# Designing a minibinder for a Streptomyces multi-ubiquitin domain protein

The target is a multi-ubiquitin domain-containing protein from an unclassified Streptomyces.

Target sequence: MSRAAVVTRGTVSLASMKSMRGAEMSDVSAAPGAHQRGYKIVVNTREKTVHKDTLTFEEVVRLAFDPVPSGPNVFITVSFRHAHQKPADGTLSAGESVEIKNGTVFTVVATDKS

Starting binder, 71 residues: SYSNMSPEEKKKDYKFLKMMITNYASKKFPNDPKKFKKAMDYFDKNMKPDQGFTIKDIKDLTNYVEKVAAQ

Here is the predicted structure of the unmutated complex.
Amino acid sequence: MSRAAVVTRGTVSLASMKSMRGAEMSDVSAAPGAHQRGYKIVVNTREKTVHKDTLTFEEVVRLAFDPVPSGPNVFITVSFRHAHQKPADGTLSAGESVEIKNGTVFTVVATDKS
Amino acid sequence: SYSNMSPEEKKKDYKFLKMMITNYASKKFPNDPKKFKKAMDYFDKNMKPDQGFTIKDIKDLTNYVEKVAAQ
């Protein structure tokens, strides 16, 4: 899904994992199998492992900032690519959620427009 | 995989990655245009708009930014 050449051994071989999971993981593990192992995503240049299939805007912001910037003139923009949905890229607004997969990437920017 | 991406999708990846690294470097060097330029020159040297990127590419780019920051 992400990249064959780049994810060759970073998260175990994609080819290896797909082959093994396809054969053994048929219907029994359709439930939470993927999110138990976690998804490797990127938030503002940092690799994160998350154990959910879906992240809210607020969850992504908390992954990006500790503490979360706040104030009456603070605006936070969340952009993503390679999400597990259609469209796979775009922006995420407050109150929205995005389905993720290994290789989903986020950029989170906080601006203060005093 | 990224090898199956269209040229248009690869260009979107390049732009997204450049935005990510630009934001990182500008936060690291808000008042140091020479160091900011060093970081972005390294990006321009090592990333091409006709290919995707990996987590390793992100780590390599950010490691260079941190190296410049320590100078």

All structures and binding effects described here are computed, and none has been measured.

## The binder's loops and the target's Val42 and Thr45

True or false: the Tyr2His and Met20Phe candidate binds less tightly than the starting baseline.

Result: True, predicted binding is far weaker. In the baseline, Tyr2 rests on the target's His82, and Met20, in helix 1, lies against the target's Val42 and Thr45. The candidate cannot be placed reliably. A rigid ring may fit poorly where flexible methionine sits, but either edit could be responsible.

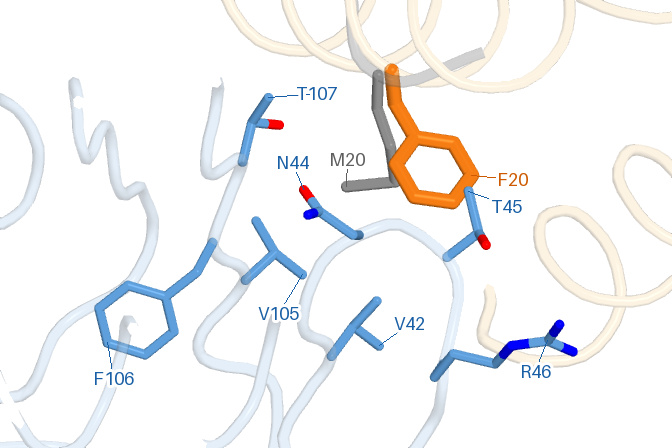
Met20Phe overlaid on the baseline pose near target Val42 and Thr45, with the old side chain gray, the new one orange and target residues blue. Dashes in these pictures mark polar contacts in a single prediction; only those that persist from model to model count as bonds in the text.

Say the binder carries Ser1Thr and Ile58Leu. Gain, loss, or no real change in binding?

Result: A large predicted loss. Neither serine nor threonine at position 1 holds a steady contact. Leu58, in helix 3, meets the target's Val42 and Thr45 as isoleucine does, but the binder shifts. Its Phe53 leaves target Val105, and its Ile55 leaves Val42, which suggests a disturbed hydrophobic fit.

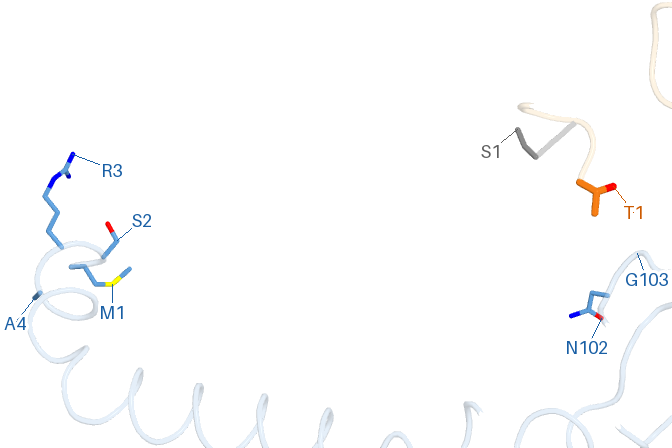
Ser1Thr, with target Met1, Ser2, Arg3, Asn102 and Gly103.

What do Lys27Val and Thr54Gly do to affinity?

Result: Predicted affinity falls sharply. Lys27 only grazes the target's Phe65, and Val27, Thr54 and Gly54 have no lasting contacts, yet the binder moves. Contacts do not explain this, though glycine might loosen the loop leading into helix 3.

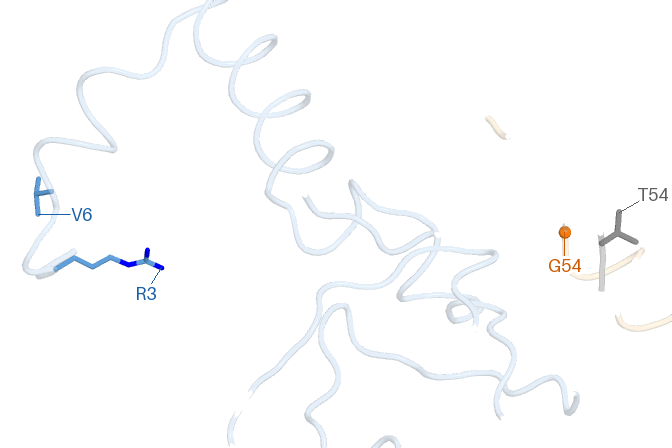
Thr54Gly, with target Arg3 and Val6.

Do Tyr2Asp and Lys27Gln weaken the interaction?

Result: No, the modelled interaction tightens, and both edits enter the baseline. Position 2 gives up its contact with the target's His82, and position 27 no longer brushes the target's Phe65. Neither new residue finds a steady partner, so the contacts leave the gain unexplained, although the tyrosine appears dispensable.

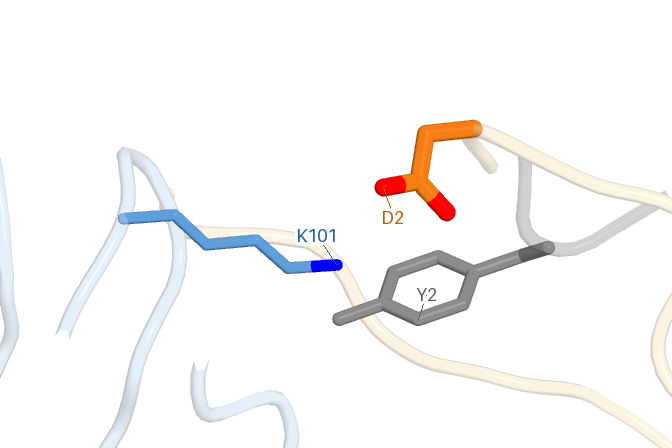
Tyr2Asp near target Lys101, with the old binder overlaid on the new pose.

Does Ile58Gln impair binding?

Result: Yes, predicted binding is severely impaired. Ile58 covers the target's Val42 and Thr45, whereas the glutamine candidate has no dependable bound position. A polar amide is probably a poor substitute for a compact hydrocarbon side chain on this surface.

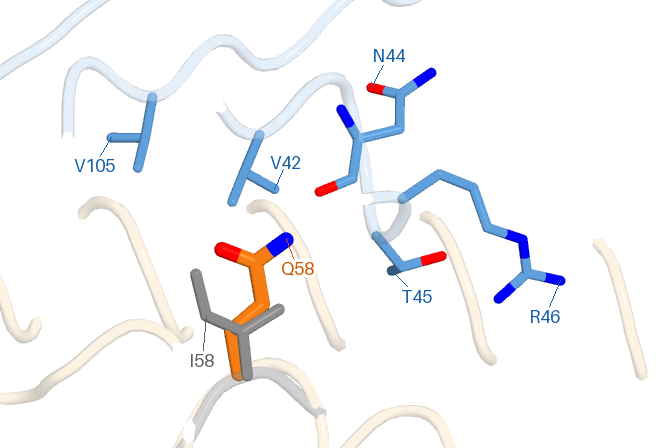
Ile58Gln overlaid on the baseline pose, with target Val42, Thr45 and Val105.

## Helices 1 and 3 across the target's strands

True or false: the Asp13Ser and Phe16Met candidate binds less tightly than the baseline.

Result: True, it is predicted to bind much less tightly. Asp13 forms a salt bridge with the target's Arg81 and a hydrogen bond with its His82. Phe16 spans the target's strands at Ser79, Phe80, Arg81, Val105, Phe106 and Thr107. With both the charge and the ring gone, no trustworthy complex emerges, and their separate costs are unknown.

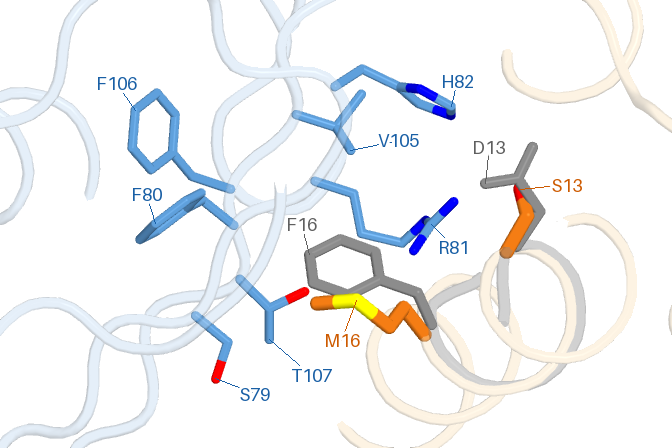
Asp13Ser and Phe16Met overlaid on the baseline pose, with target Ser79 to His82 and Val105 to Thr107.

Say we introduce Met20Leu and Ile58Ala. Gain, loss, or no real change?

Result: A large computed loss. Leu20 keeps target Thr45 but trades Val42 for Asn44, while Ala58 still touches Val42 and Thr45. The binder's Met5 leaves target His82. Elsewhere, Ile55 reaches target Lys40 and Glu47, and Thr62 hydrogen-bonds to the backbone of target Thr45. These additions may not make up for thinner hydrophobic cover over Val42.

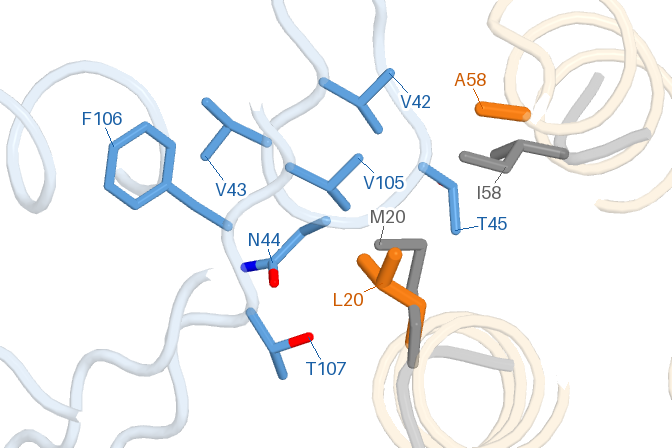
Met20Leu and Ile58Ala, with target Val42, Asn44, Thr45 and Val105.

How do Ile55Arg and Glu66Trp affect affinity?

Result: Expected affinity drops steeply. Ile55 sits on the target's Val42, and Glu66 forms a salt bridge with its Arg46. The candidate's placement is too uncertain to read contacts from. Putting a charge on a hydrophobic spot and removing a charge pair are both plausible causes.

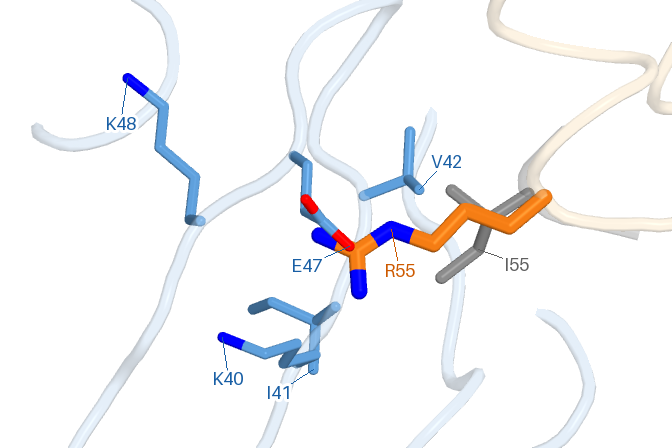
Ile55Arg overlaid on the baseline pose, with target Lys40, Val42 and Glu47.

Does Ile58Leu, on its own, weaken the interaction?

Result: Yes, the predicted interaction is far weaker. Leu58 retains the target's Val42 and Thr45, but the binder repositions: Met20 slides from target Val42 to Val105, and Met5 loses target His82. Leucine and isoleucine differ only in where they branch, so this site seems to select for shape as well as hydrophobicity. This edit could also account for the earlier loss alongside Ser1Thr.

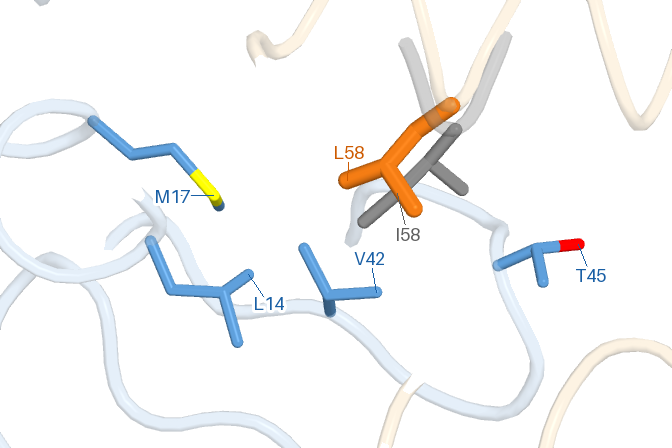
Ile58Leu with target Leu14, Met17, Val42 and Thr45, the old binder overlaid on the new pose.

Do Phe16Val and Lys59Phe impair binding?

Result: Yes, modelled binding suffers badly, and the binder has no convincing place on the target. Valine is probably too small to span the strands around target Phe80 and Phe106 as Phe16 does. Phenylalanine at 59, meanwhile, cannot replace lysine's salt bridge with target Glu47. Either change could explain the loss.

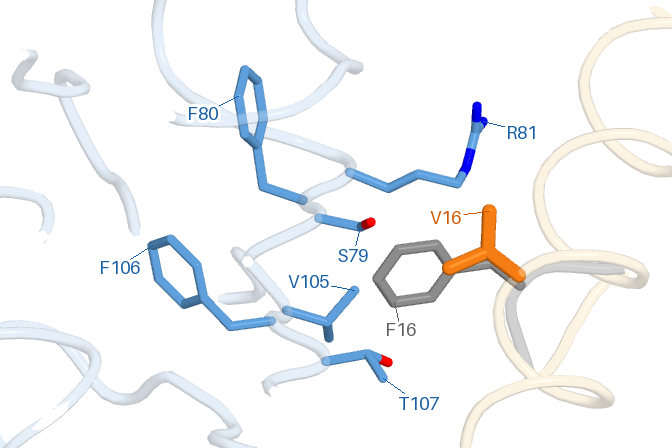
Phe16Val overlaid on the baseline pose, with target Ser79 to Arg81 and Val105 to Thr107.

True or false: the Tyr24Trp candidate binds less tightly than the baseline.

Result: True, and the predicted drop is large. Tyr24 leans on the target's Thr45 and hydrogen-bonds to its Arg46. Tryptophan keeps the first contact but loses the bond. The binder's Met20 also picks up target Thr107, while Met5 loses target His82. Tyrosine's ring size, its hydroxyl, or both appear to suit this loop.

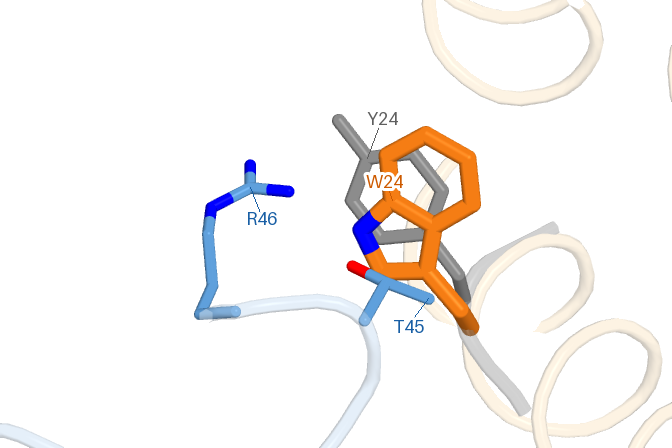
Tyr24Trp with target Thr45 and Arg46, the old binder overlaid on the new pose.

## Around the target's Arg81, Val42 and Thr107

Say the binder takes on Glu9Arg and Ile55Met. Gain, loss, or no real change?

Result: A predicted gain, and both edits join the baseline. Glu9 pairs with the target's Arg81 but lies near its like-charged Asp89. Arg9 reverses that arrangement, pairing with Asp89 while sitting near Arg81, with which it also makes a backbone hydrogen bond. Where Ile55 touches only target Val42, the longer Met55 extends over Lys40, Ile41, Val42, Glu47 and Gly103.

The binder's Asp13 and Phe53 now press against target His82, and Asp13 comes close to the like charge of target Asp89. Met5, Lys12 and Met19 lose their packing against target His82, Arg81 and Thr107, respectively. Methionine's wider reach is a plausible source of the gain, but neither edit is tested alone.

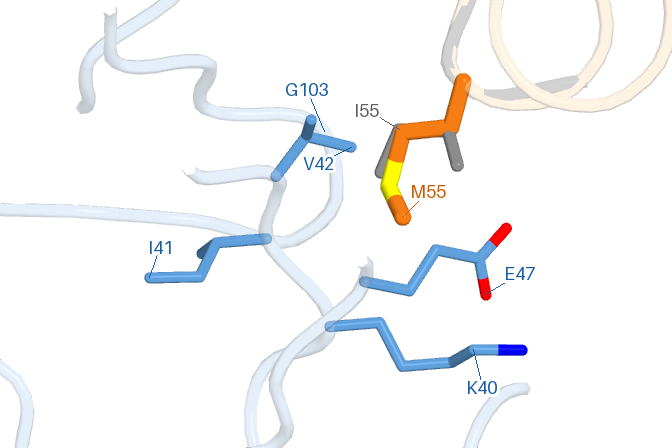
Ile55Met with target Lys40, Ile41, Val42, Glu47 and Gly103, the old binder overlaid on the new pose.

What effect do Tyr24Met and Ile58Leu have on affinity?

Result: Computed affinity decreases greatly. In this baseline, Tyr24 contacts the target's Thr45, and Ile58 bridges its Val42 and Val105. The candidate yields no credible bound arrangement. Since Ile58Leu is already costly alone in an earlier baseline, this says little about methionine at 24.

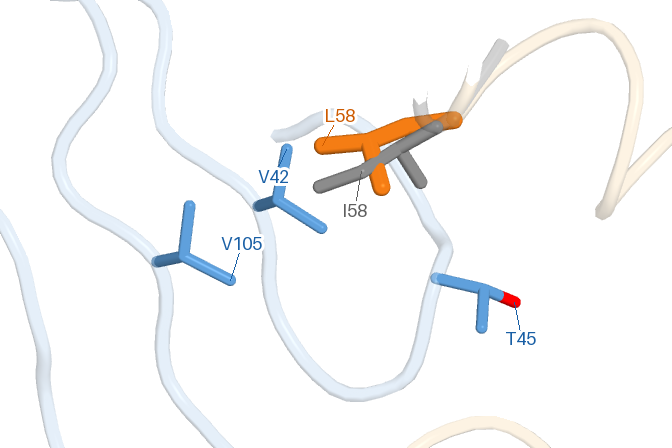
Ile58Leu, with target Val42, Thr45 and Val105.

Do Lys12Gln and Thr62Leu weaken the interaction?

Result: Yes, the prediction is much weaker, with the binder's position left uncertain. Lys12 only skims the target's Arg81, whereas Thr62 sits against its Thr45. A bulkier leucine might crowd that loop, though a contribution from Gln12 cannot be excluded.

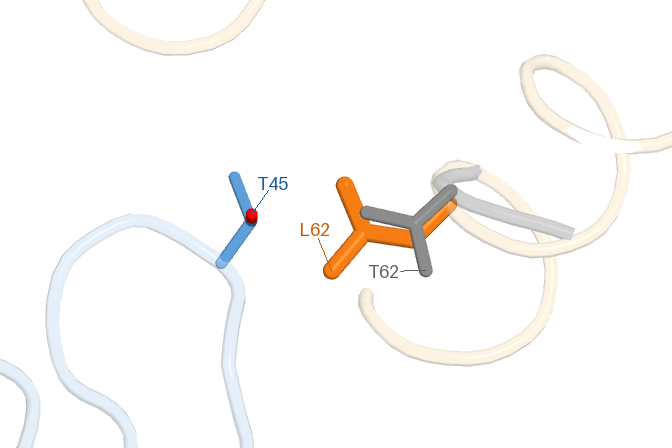
Thr62Leu overlaid on the baseline pose, with target Thr45.

Do Ser1Thr and Ile58Trp impair binding?

Result: Yes, a heavy loss is predicted, and the complex cannot be modelled with confidence. Ser1 has no steady contact in the baseline, while Ile58 fits against the target's Val42 and Val105. Tryptophan is probably too large for that space, in keeping with a site sensitive to shape, though it is not tested alone.

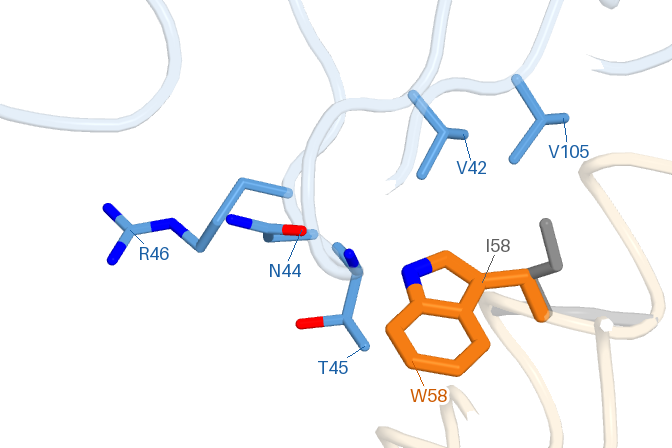
Ile58Trp overlaid on the baseline pose, with target Val42, Thr45 and Val105.

True or false: the Asp13Asn candidate binds less tightly than the baseline.

Result: True, predicted binding is far weaker. Asparagine loses aspartate's salt bridge with target Arg81 and its contacts with target His82. It instead rests against Arg81 and hydrogen-bonds to target Asp89. The binder shifts, and its Arg9 loses the backbone hydrogen bond with Arg81. With side-chain size nearly unchanged, the negative charge seems to be what matters, even beside Asp89.

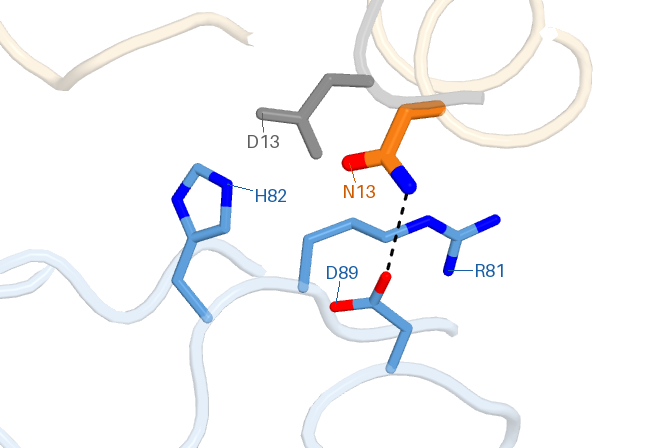
Asp13Asn, with target Arg81, His82 and Asp89.

Say we make Asn23Arg. Gain, loss, or no real change?

Result: A predicted gain, and the edit is kept. Asn23, in helix 1, has no steady partner, but Arg23 reaches the target's Val109. No salt bridge appears, so the benefit probably comes from arginine's long side chain lying against the valine and extending the interface.

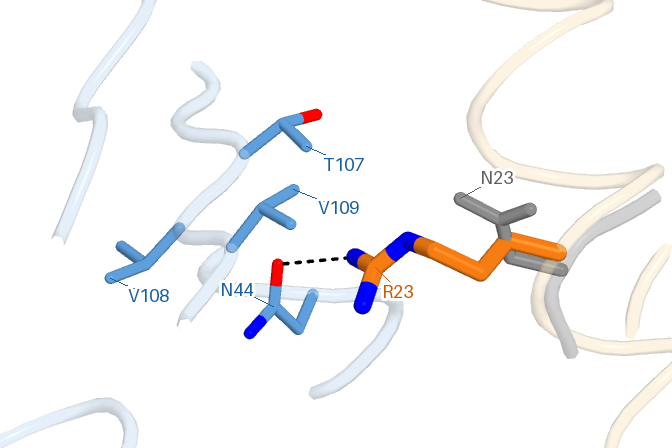
Asn23Arg, with target Asn44, Thr107, Val108 and Val109.

## What this target wants from a binder

The best design carries Tyr2Asp, Glu9Arg, Asn23Arg, Lys27Gln and Ile55Met. It is predicted to bind far better than the start, and its interface is modelled with confidence.

Final sequence: SDSNMSPERKKKDYKFLKMMITRYASQKFPNDPKKFKKAMDYFDKNMKPDQGFTMKDIKDLTNYVEKVAAQ

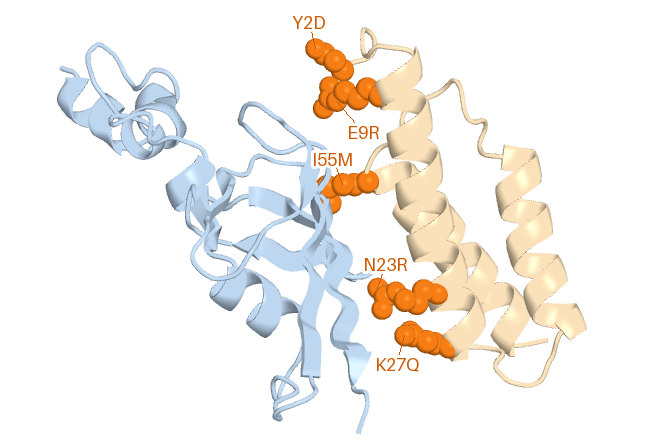
The final complex, with the target pale blue, the binder pale orange and side chains that differ from the start as orange spheres.

The predictions favor a closely fitted hydrophobic center. The binder's Phe16 spans the target's Ser79 to Arg81 and Val105 to Thr107, with Phe53 nearby on Arg81, His82 and Val105. Ile58 covers target Val42 and Val105, and every candidate with a smaller, larger, polar or differently branched residue there fares far worse. Met20, Tyr24 and Thr62 gather around target Thr45. The evidence for keeping Tyr24 includes a single edit, while that for Phe16, Met20 and Thr62 comes only from pairs, and Phe53 is untested.

Beside this center, the predictions favor a negative charge at binder position 13, facing target Arg81 and His82. Toward the edges they favor long, flexible side chains: Arg23 on target Val109 and, as a pair, Arg9 by target Asp89 with Met55 along the strand around Val42.

The changes to avoid, by these predictions, are reshaping Ile58, neutralizing Asp13 and enlarging Tyr24 to tryptophan. Candidates that give up the Phe16 ring, or the salt bridges from Lys59 to target Glu47 and Glu66 to target Arg46, also fare poorly, though always alongside another edit.